Biochemist: The starting design is an antibody Fv against a DUF995 domain-containing protein from an unclassified Acidovorax.

Target: MLVPLACAAPPETKLTTAQIRAMLGGHHVTDGRHWGHEYRLDGRMERSENGRTRSGRWSVQNNKLCLLLPEVGKVSPVCFDVGRVKGGELQYRDAGSVVYEGTVIKSPSR

Starting Fv: VH: QVQLKESGPGLVAPSQSLSITCTVSGLSSTKYYDNWVRQPPGKGLEWLGMIFYNGGILYNSTLKSRLSISKDNSKSQIFLKMNSLQTIDDARYYCVREDDDDSPFGYWGQGTLVTVSA VL: QAVVTQESALTTSPGETVTLTCRSSTGAVTDNHPVNWVQEKPDHLFTGLIGATSNRAPGVPARFSGSLIGDKAALTITGAQTEDEAIYFCALILIPNTVFGGGTKLTVL

This is the structural model for those sequences.
Amino acid sequence: MLVPLACAAPPETKLTTAQIRAMLGGHHVTDGRHWGHEYRLDGRMERSENGRTRSGRWSVQNNKLCLLLPEVGKVSPVCFDVGRVKGGELQYRDAGSVVYEGTVIKSPSR
Amino acid sequence: QVQLKESGPGLVAPSQSLSITCTVSGLSSTKYYDNWVRQPPGKGLEWLGMIFYNGGILYNSTLKSRLSISKDNSKSQIFLKMNSLQTIDDARYYCVREDDDDSPFGYWGQGTLVTVSA
Amino acid sequence: QAVVTQESALTTSPGETVTLTCRSSTGAVTDNHPVNWVQEKPDHLFTGLIGATSNRAPGVPARFSGSLIGDKAALTITGAQTEDEAIYFCALILIPNTVFGGGTKLTVL
Repeated sequence: MLVPLACAAPPETKLTTAQIRAMLGGHHVTDGRHWGHEYRLDGRMERSENGRTRSGRWSVQNNKLCLLLPEVGKVSPVCFDVGRVKGGELQYRDAGSVVYEGTVIKSPSR
Repeated sequence: QVQLKESGPGLVAPSQSLSITCTVSGLSSTKYYDNWVRQPPGKGLEWLGMIFYNGGILYNSTLKSRLSISKDNSKSQIFLKMNSLQTIDDARYYCVREDDDDSPFGYWGQGTLVTVSA
Repeated sequence: QAVVTQESALTTSPGETVTLTCRSSTGAVTDNHPVNWVQEKPDHLFTGLIGATSNRAPGVPARFSGSLIGDKAALTITGAQTEDEAIYFCALILIPNTVFGGGTKLTVL
């Protein structure tokens, strides 16, 4: 029986530290409906999700995008693998599972 | 434009708590990030933490167990509390605003001197 | 604990180009470690010069520039002036912290 998947993992290119930094700095990533992340060149970020906005810091290390989004209390960074799929969308993976999928857009001018 | 002014106790007994208030006046952008920074006499700068315009807080990881940062938007005030002061905490304490207009550490208060002595 | 290291002192003359550096004990400073530069003049007069490694703050003279050189961040003053005599701090974003260097005292003779 022929394997119908053609060994097809999703068509995804994993990004390196340099590629993630170049893709995200000064840009937004959004699904256009429910969430958006703004990545500023100074290391600040904002996340909008379901009507809530949080601010924090972002960095890229060891080929992973790491987000530190504090609330009241102290939190640790959460880090993702970042892949680019055919068509140009990004996928953020936590332990192999896609948790965010979105399109890179240029941040609005100030 | 934006002005920051720290108000603190001056003298603190060892093992007591420090409370400093930063009062902000003048017009600022709606997105701003307020830092606490200290400078011991004759020494360099040490970052203590920051509070984001929307309420998130980051602390210097080596000091976080002794620090509390908060704000009162209705009074345009930012607060620093530090517990268990010792003489190593002698410093001039600053609040410093970073504005959304790419002003890195752009607005500094005059600083308030805190001395820990018996 | 990350340590950020700067030259303790540098001397230059008016009109000369001088470069101050900022190194991290954790490794190379890259564009993944945004760098701020701050100037301190007497009596605790602080001015933010550079953010995001290379972005000059509004009103800062064009002779100040920020960059990465090799594995360090750098502040270059092209055509130093006597008024540039000051202490210069770098601050690196080394999550979760912002870490200041020890400061470079620049003398302009």

With each chain numbered sequentially, how does it sit?

Structural biologist: It lies across the target's strands. VH covers Arg40, Arg44, Glu46 and the stretch around Ser55. VL reaches the helical Arg21 and the loop at Leu41 and Asp42, while its CDR3 gathers around Arg57. All the structures and outcomes here are a prediction model's reading of the interface, with no laboratory measurement behind them.

Biochemist: The first candidate has aspartate in place of VH Asn54 and isoleucine in place of VL Asn32. What do the asparagines touch?

Structural biologist: VH Asn54 hydrogen-bonds to target Ser55, and VL Asn32 rests on target Val60, bonding to its backbone. The pair is computed to be unfavorable, and no reliable pose emerges. Both substitutions remove a side-chain hydrogen-bond donor, which may matter.

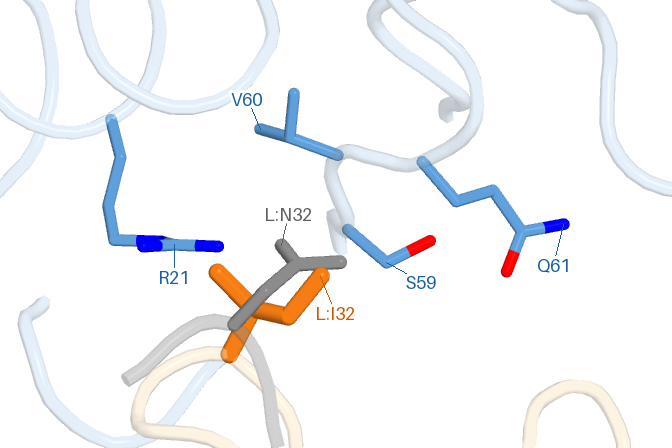
Isoleucine in place of VL Asn32 near target Arg21 and Val60, with the old side chain gray, the new one orange and target residues blue. Only one of the repeated predictions is pictured each time, with dashes for its possible hydrogen bonds; the text goes by what most predictions agree on, which may be fewer bonds.

Biochemist: What about tryptophan in place of VH Tyr59, with glycine in place of VL Leu94?

Structural biologist: Neither original residue has a lasting target contact. The predicted effect is positive, so this becomes the parent sequence. Trp59 also makes no consistent contact, but the Gly94 backbone hydrogen-bonds to target Arg57, and VL Ile95 gains target Cys66. Glycine's flexibility may help the loop settle, though either substitution could contribute.

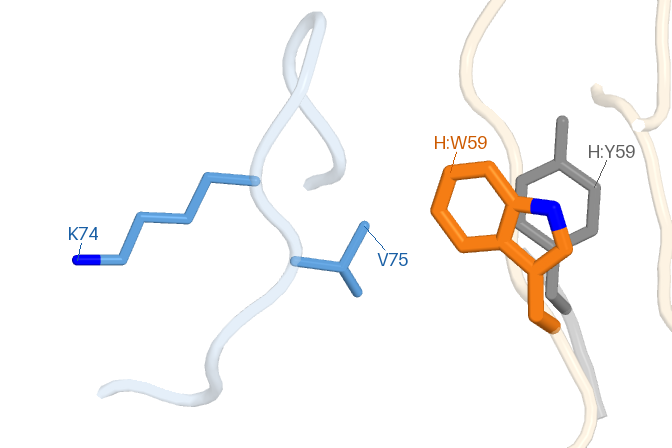
Tryptophan in place of VH Tyr59, with target Lys74 and Val75.

Biochemist: And valine in place of VH Tyr33, plus lysine in place of VL Asn32?

Structural biologist: Tyr33 lies against target Arg44, and Asn32 now leans on target Arg21. Together they are computed to be strongly unfavorable, leaving the placement uncertain. Lysine might repel Arg21, or valine might be too short to cover Arg44.

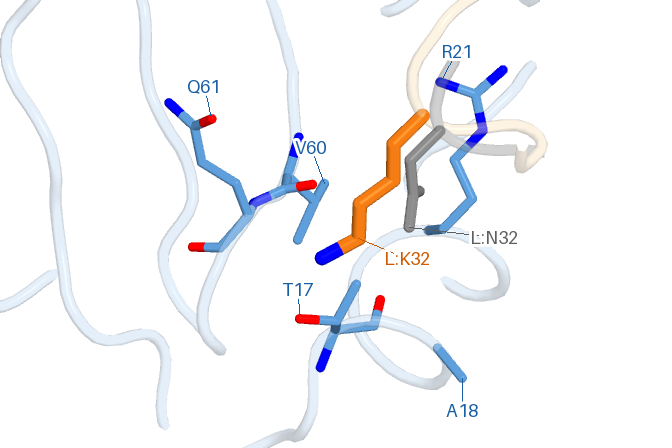
Lysine in place of VL Asn32, overlaid on the parent's pose near target Arg21 and Val60.

Biochemist: How does serine in place of VH Tyr53 fare alone?

Structural biologist: The tyrosine hydrogen-bonds to target Glu46 and Ser55. The predicted effect is large and negative, with no dependable pose. Serine retains a hydroxyl but probably cannot carry it far enough to reach those partners.

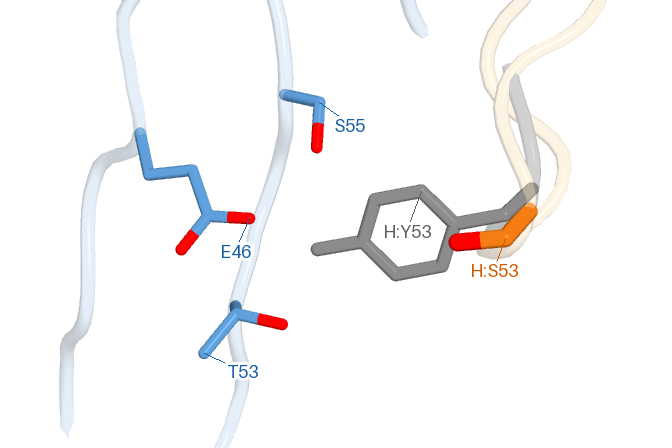
Serine in place of VH Tyr53, with target Glu46, Thr53 and Ser55.

Biochemist: Take glutamine in place of VH Asp100 and isoleucine in place of VL Pro34.

Structural biologist: Asp100 holds target Arg40 through a salt bridge and a backbone hydrogen bond, while Pro34 sits against target Asp42. This combination is computed to be highly unfavorable, and the model cannot place it with confidence. Losing either the charge pairing or proline's rigidity could explain that.

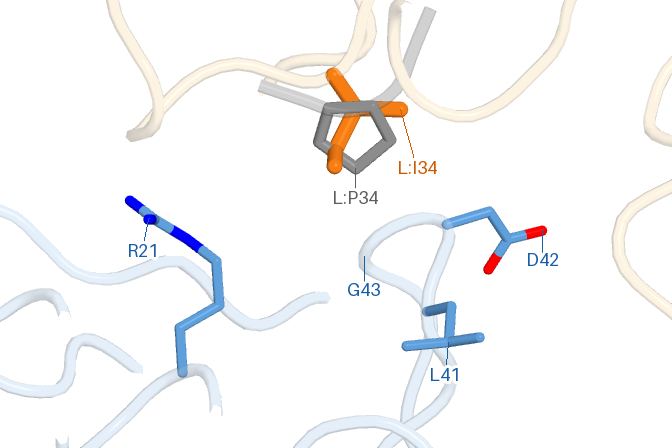
Isoleucine in place of VL Pro34, with target Leu41, Asp42 and Gly43.

Biochemist: What does histidine in place of VH Tyr53 do?

Structural biologist: Again, the tyrosine's bonds to target Glu46 and Ser55 are at stake. The predicted effect is negative, though less severe than with serine. Histidine only grazes both partners, suggesting that a ring preserves some of the fit but needs tyrosine's reach.

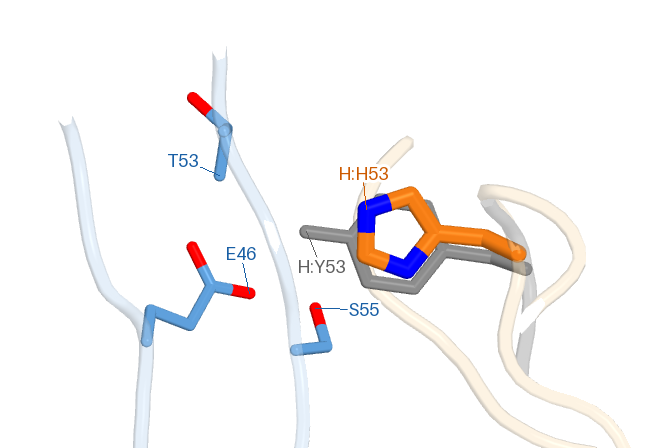
Histidine in place of VH Tyr53, with target Glu46, Thr53 and Ser55.

Biochemist: Within VL, consider aspartate in place of Asn32 and tyrosine in place of Thr98.

Structural biologist: Asn32 contacts target Arg21, and Thr98 hydrogen-bonds to target Arg57. The candidate is computed to be very unfavorable and has no well-defined pose. Aspartate looks suitable beside an arginine, but a bulky tyrosine could disrupt the bonds around Arg57. Their effects cannot be separated.

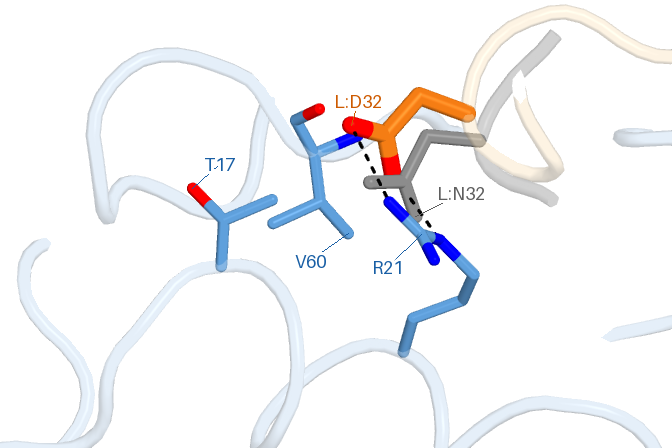
Aspartate in place of VL Asn32, with target Thr17, Arg21 and Val60.

Biochemist: Next is tyrosine in place of VH Asn54, with glutamine in place of VL Asp31.

Structural biologist: Asn54 bonds to target Ser55 and the Thr53 backbone, and Asp31 has a backbone hydrogen bond with target Arg21. Here the predicted effect is strongly negative, and the pose is unresolved. Tyrosine may crowd a site suited to a small amide, while glutamine removes a negative charge near Arg21.

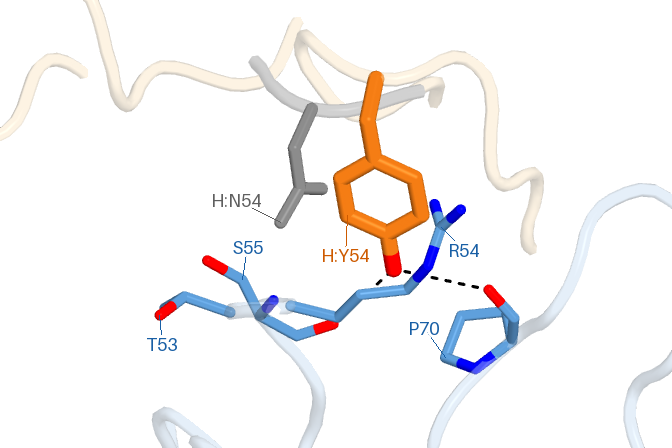
Tyrosine in place of VH Asn54, with target Thr53, Arg54 and Ser55.

Biochemist: And histidine in place of VH Phe52?

Structural biologist: The phenyl ring covers target Ser55, Gly56 and Pro70. Replacing it is computed to be very unfavorable, with no trustworthy placement. Glycine leaves the strand's surface open to a flat hydrophobic ring, and the smaller, more polar histidine probably covers it poorly.

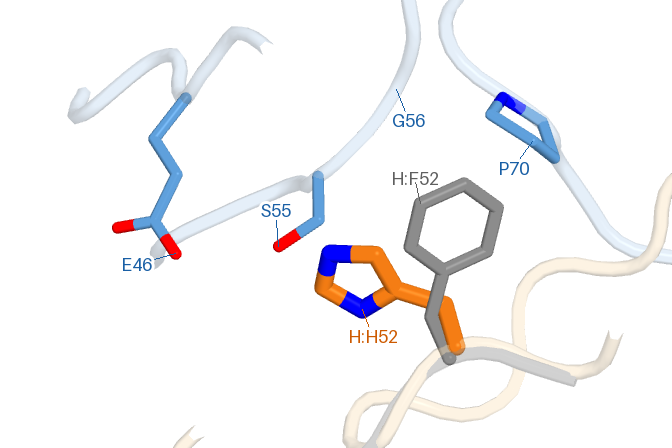
Histidine in place of VH Phe52, overlaid on the parent's pose near target Ser55, Gly56 and Pro70.

Biochemist: What happens with isoleucine in place of VH Tyr33?

Structural biologist: Tyr33's partner is target Arg44. The predicted effect is large and positive, making this the parent sequence. Ile33 still lies against Arg44, which gains a backbone hydrogen bond with VH Lys31. VH Met50 reaches target Arg57, although VH Phe52 loses target Pro70. A more compact hydrophobic side chain may let the loop sit closer. The earlier valine came with another substitution, so it cannot tell us whether smaller still would serve.

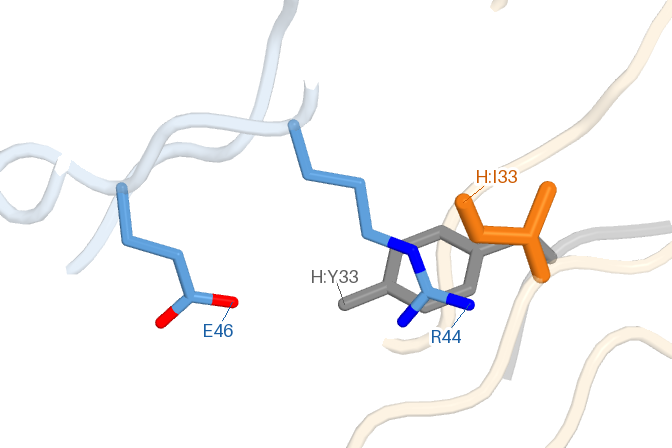
Isoleucine in place of VH Tyr33, with target Arg44 and Glu46.

Biochemist: Now VH has tyrosine in place of Ile33 and aspartate in place of Asn54.

Structural biologist: Ile33 contacts target Arg44, and Asn54 bonds to target Thr53 and Ser55. This is computed to be unfavorable. Tyr33 keeps the Arg44 contact and Asp54 bonds to Ser55, but the Thr53 bond disappears, as do the contacts just gained by VH Lys31 and Met50. Restoring tyrosine could account for the decline, so aspartate's own effect is unclear.

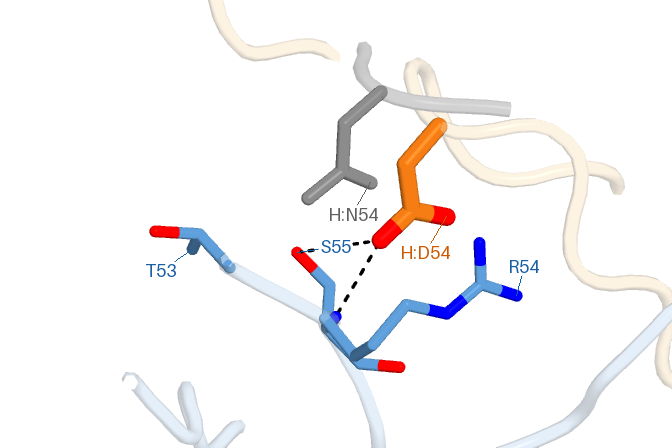
Aspartate in place of VH Asn54, with target Thr53, Arg54 and Ser55.

Biochemist: How about leucine in place of VH Met50 and lysine in place of VL Pro96?

Structural biologist: Both meet target Arg57, Met50 by packing and Pro96 through a backbone hydrogen bond. The pair is computed to be favorable and joins the parent sequence. Leu50 only brushes Arg57, while Lys96 lies along target Leu68 and Pro77. VH Phe52 regains target Pro70, VH Asn54 adds target Arg54, and VL Ile95 adds target Leu67. Lysine's long hydrocarbon stem may suit that nonpolar patch, though neither substitution is assessed alone.

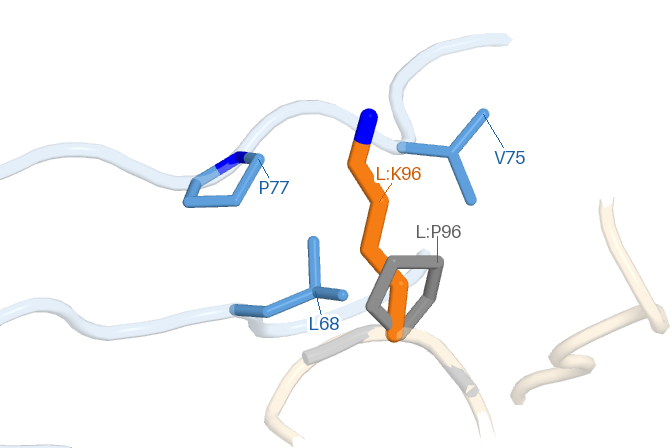
Lysine in place of VL Pro96, with target Leu68, Val75 and Pro77.

Biochemist: Then methionine in place of VH Leu50, with leucine in place of VL Ala52?

Structural biologist: Leu50 skims target Arg57, and Ala52 sits against target Leu41 and Asp42. The predicted effect is sharply negative. Met50 contacts Arg57, Leu52 keeps alanine's partners, and VH Lys31 forms a salt bridge with target Glu46. However, VL Asn32 loses target Arg21, VL Ile93 loses Arg57, and VH Asn54 loses target Arg54. Since earlier parents accommodate methionine, I suspect the larger residue at VL position 52 shifts the Fv.

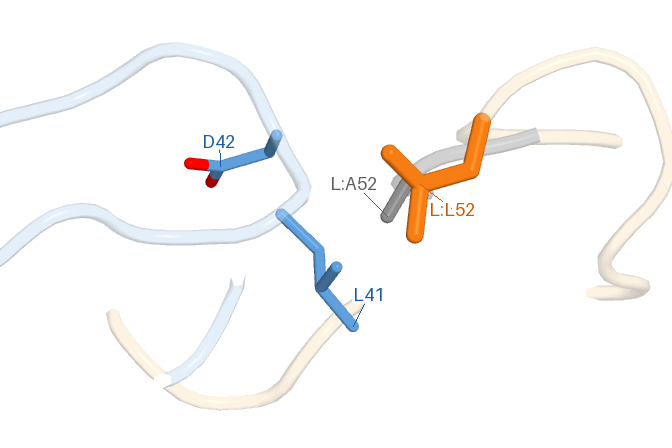
Leucine in place of VL Ala52, with target Leu41 and Asp42.

Biochemist: What of glycine in place of VL Asn32 and proline in place of VL Ile95?

Structural biologist: Asn32 touches target Arg21 and Val60. Ile95 nestles among target Arg57 to Ser59, Cys66 to Leu68, and Pro77. These substitutions are computed to be highly unfavorable. Gly32 makes only glancing contact, and Pro95 retains just Ser59 and Pro77. Both sites lose packing, which probably explains the result.

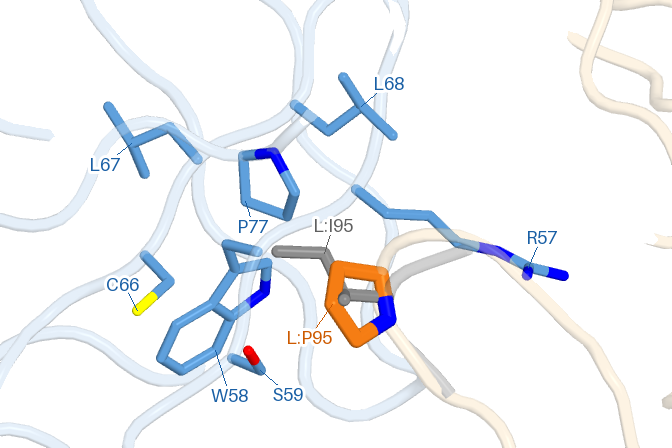
Proline in place of VL Ile95, with target residues including Arg57, Ser59, Leu68 and Pro77.

Biochemist: In VH CDR2, take serine in place of Phe52 and phenylalanine in place of Leu58.

Structural biologist: Phe52 covers target Ser55, Gly56 and Pro70, while Leu58 meets target Arg57, Leu68 and Pro70. The predicted effect is strongly negative, and no convincing pose remains. As with histidine, position 52 presumably loses hydrophobic cover, and the larger ring at 58 may also crowd its neighbors.

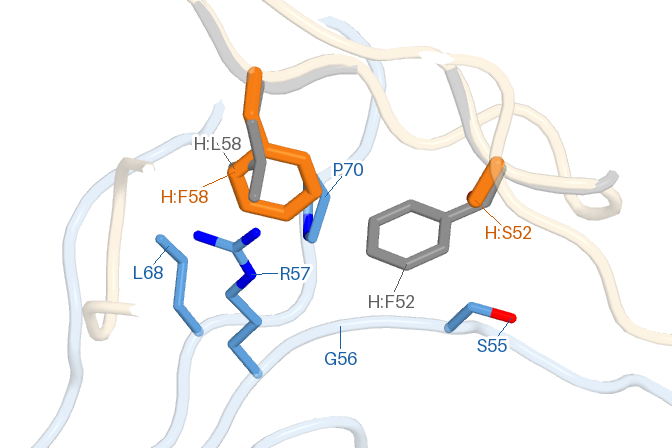
Serine in place of VH Phe52 and phenylalanine in place of VH Leu58, overlaid on the parent's pose near target Gly56, Arg57 and Pro70.

Biochemist: And aspartate in place of VH Lys31, plus alanine in place of VH Leu50?

Structural biologist: Lys31 has a backbone hydrogen bond with target Arg44 but sits near the like-charged Arg40. Leu50 lightly touches target Arg57. The combination is computed to be very unfavorable. Asp31 keeps the backbone bond and forms a salt bridge with Arg40, yet lies close to target Glu46. Ala50 loses touch with the target, and VH Asn54 loses target Arg54. One repulsion seems to replace another, and alanine may leave a cavity.

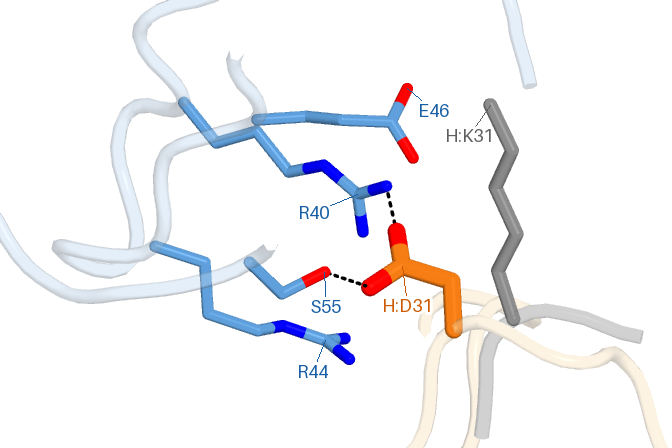
Aspartate in place of VH Lys31, with target Arg40, Arg44 and Glu46.

Biochemist: What follows from glutamine in place of VH Tyr53 and tryptophan in place of VH Asp100?

Structural biologist: Tyr53 hydrogen-bonds to target Glu46, and Asp100 forms a salt bridge with target Arg40. The predicted effect is negative. Gln53 finds no regular partner, while Trp100 spreads over target Arg40, Arg44 to Glu46, and Ser55. VH Lys31, Glu98 and Asp101 gain salt bridges, but Lys31 loses its Arg44 bond and VH Asn54 its Ser55 bond. The new contacts apparently fail to make up for the weakened CDR2 network.

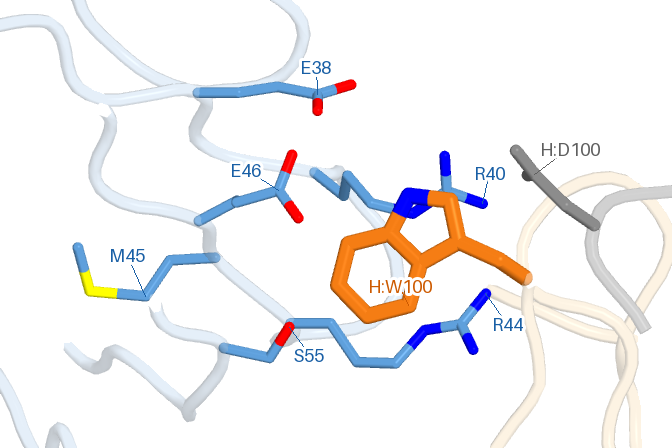
Tryptophan in place of VH Asp100, with target Arg40, Arg44, Met45, Glu46 and Ser55.

Biochemist: Consider arginine in place of VH Tyr32 and serine in place of VL Ile95.

Structural biologist: Tyr32 just grazes target Arg44, whereas Ile95 fills the patch around target Trp58, Cys66 and Leu68. This candidate is computed to be strongly unfavorable, and its pose is uncertain. Serine would leave that patch largely uncovered, and arginine could repel Arg44.

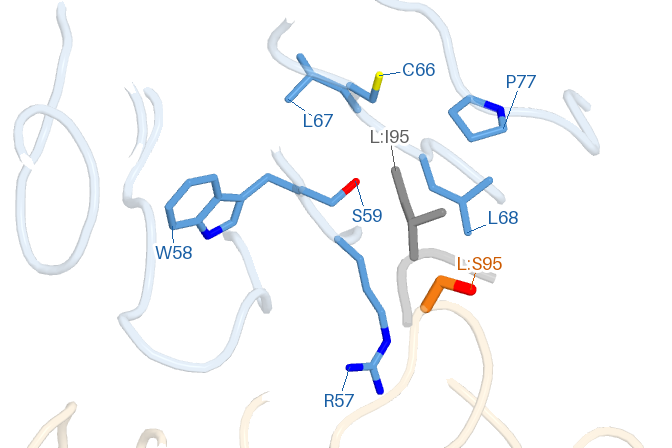
Serine in place of VL Ile95, with target residues including Trp58, Cys66, Leu68 and Pro77.

Biochemist: Which design comes out best overall?

Structural biologist: The one carrying VH Ile33, Leu50 and Trp59 with VL Gly94 and Lys96. It is computed to be far more favorable than the start, and its interface is confidently predicted.

Final Fv: VH: QVQLKESGPGLVAPSQSLSITCTVSGLSSTKYIDNWVRQPPGKGLEWLGLIFYNGGILWNSTLKSRLSISKDNSKSQIFLKMNSLQTIDDARYYCVREDDDDSPFGYWGQGTLVTVSA VL: QAVVTQESALTTSPGETVTLTCRSSTGAVTDNHPVNWVQEKPDHLFTGLIGATSNRAPGVPARFSGSLIGDKAALTITGAQTEDEAIYFCALIGIKNTVFGGGTKLTVL

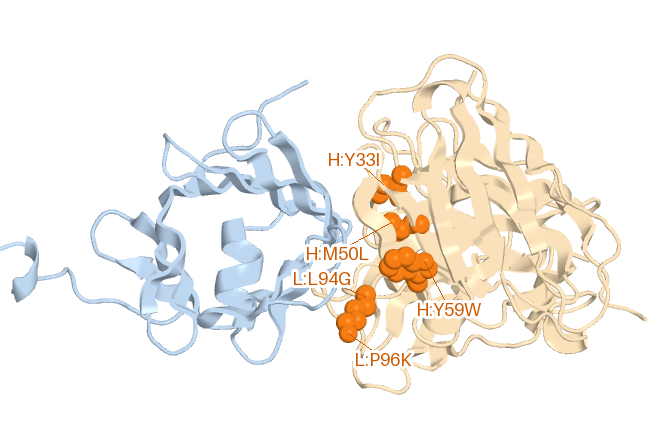
The final complex, with the target pale blue, the binder pale orange and side chains that differ from the start as orange spheres.

Biochemist: So what does this target want from a binder?

Structural biologist: In VH, the predictions favor a compact hydrophobic isoleucine at 33 against target Arg44, phenylalanine at 52 over target Gly56, and tyrosine at 53 reaching target Glu46. Single substitutions support those three. Evidence from pairs also favors keeping the small amide of VH Asn54, the aliphatic VH Leu58, and the acidic VH Asp100 opposite target Arg40.

In VL, they favor a CDR3 that surrounds target Arg57 with hydrogen bonds from Gly94, Asn97 and Thr98, while Ile95 and the stem of Lys96 cover the nonpolar patch around target Leu68 and Pro77. They argue against smaller polar residues at VH 52 and 53 and, less certainly, against shrinking VL Ile95, enlarging VL Ala52 or replacing VL Asn32. On this arginine-rich surface, an extra salt bridge is not enough to improve the prediction when packing and hydrogen bonds are lost elsewhere.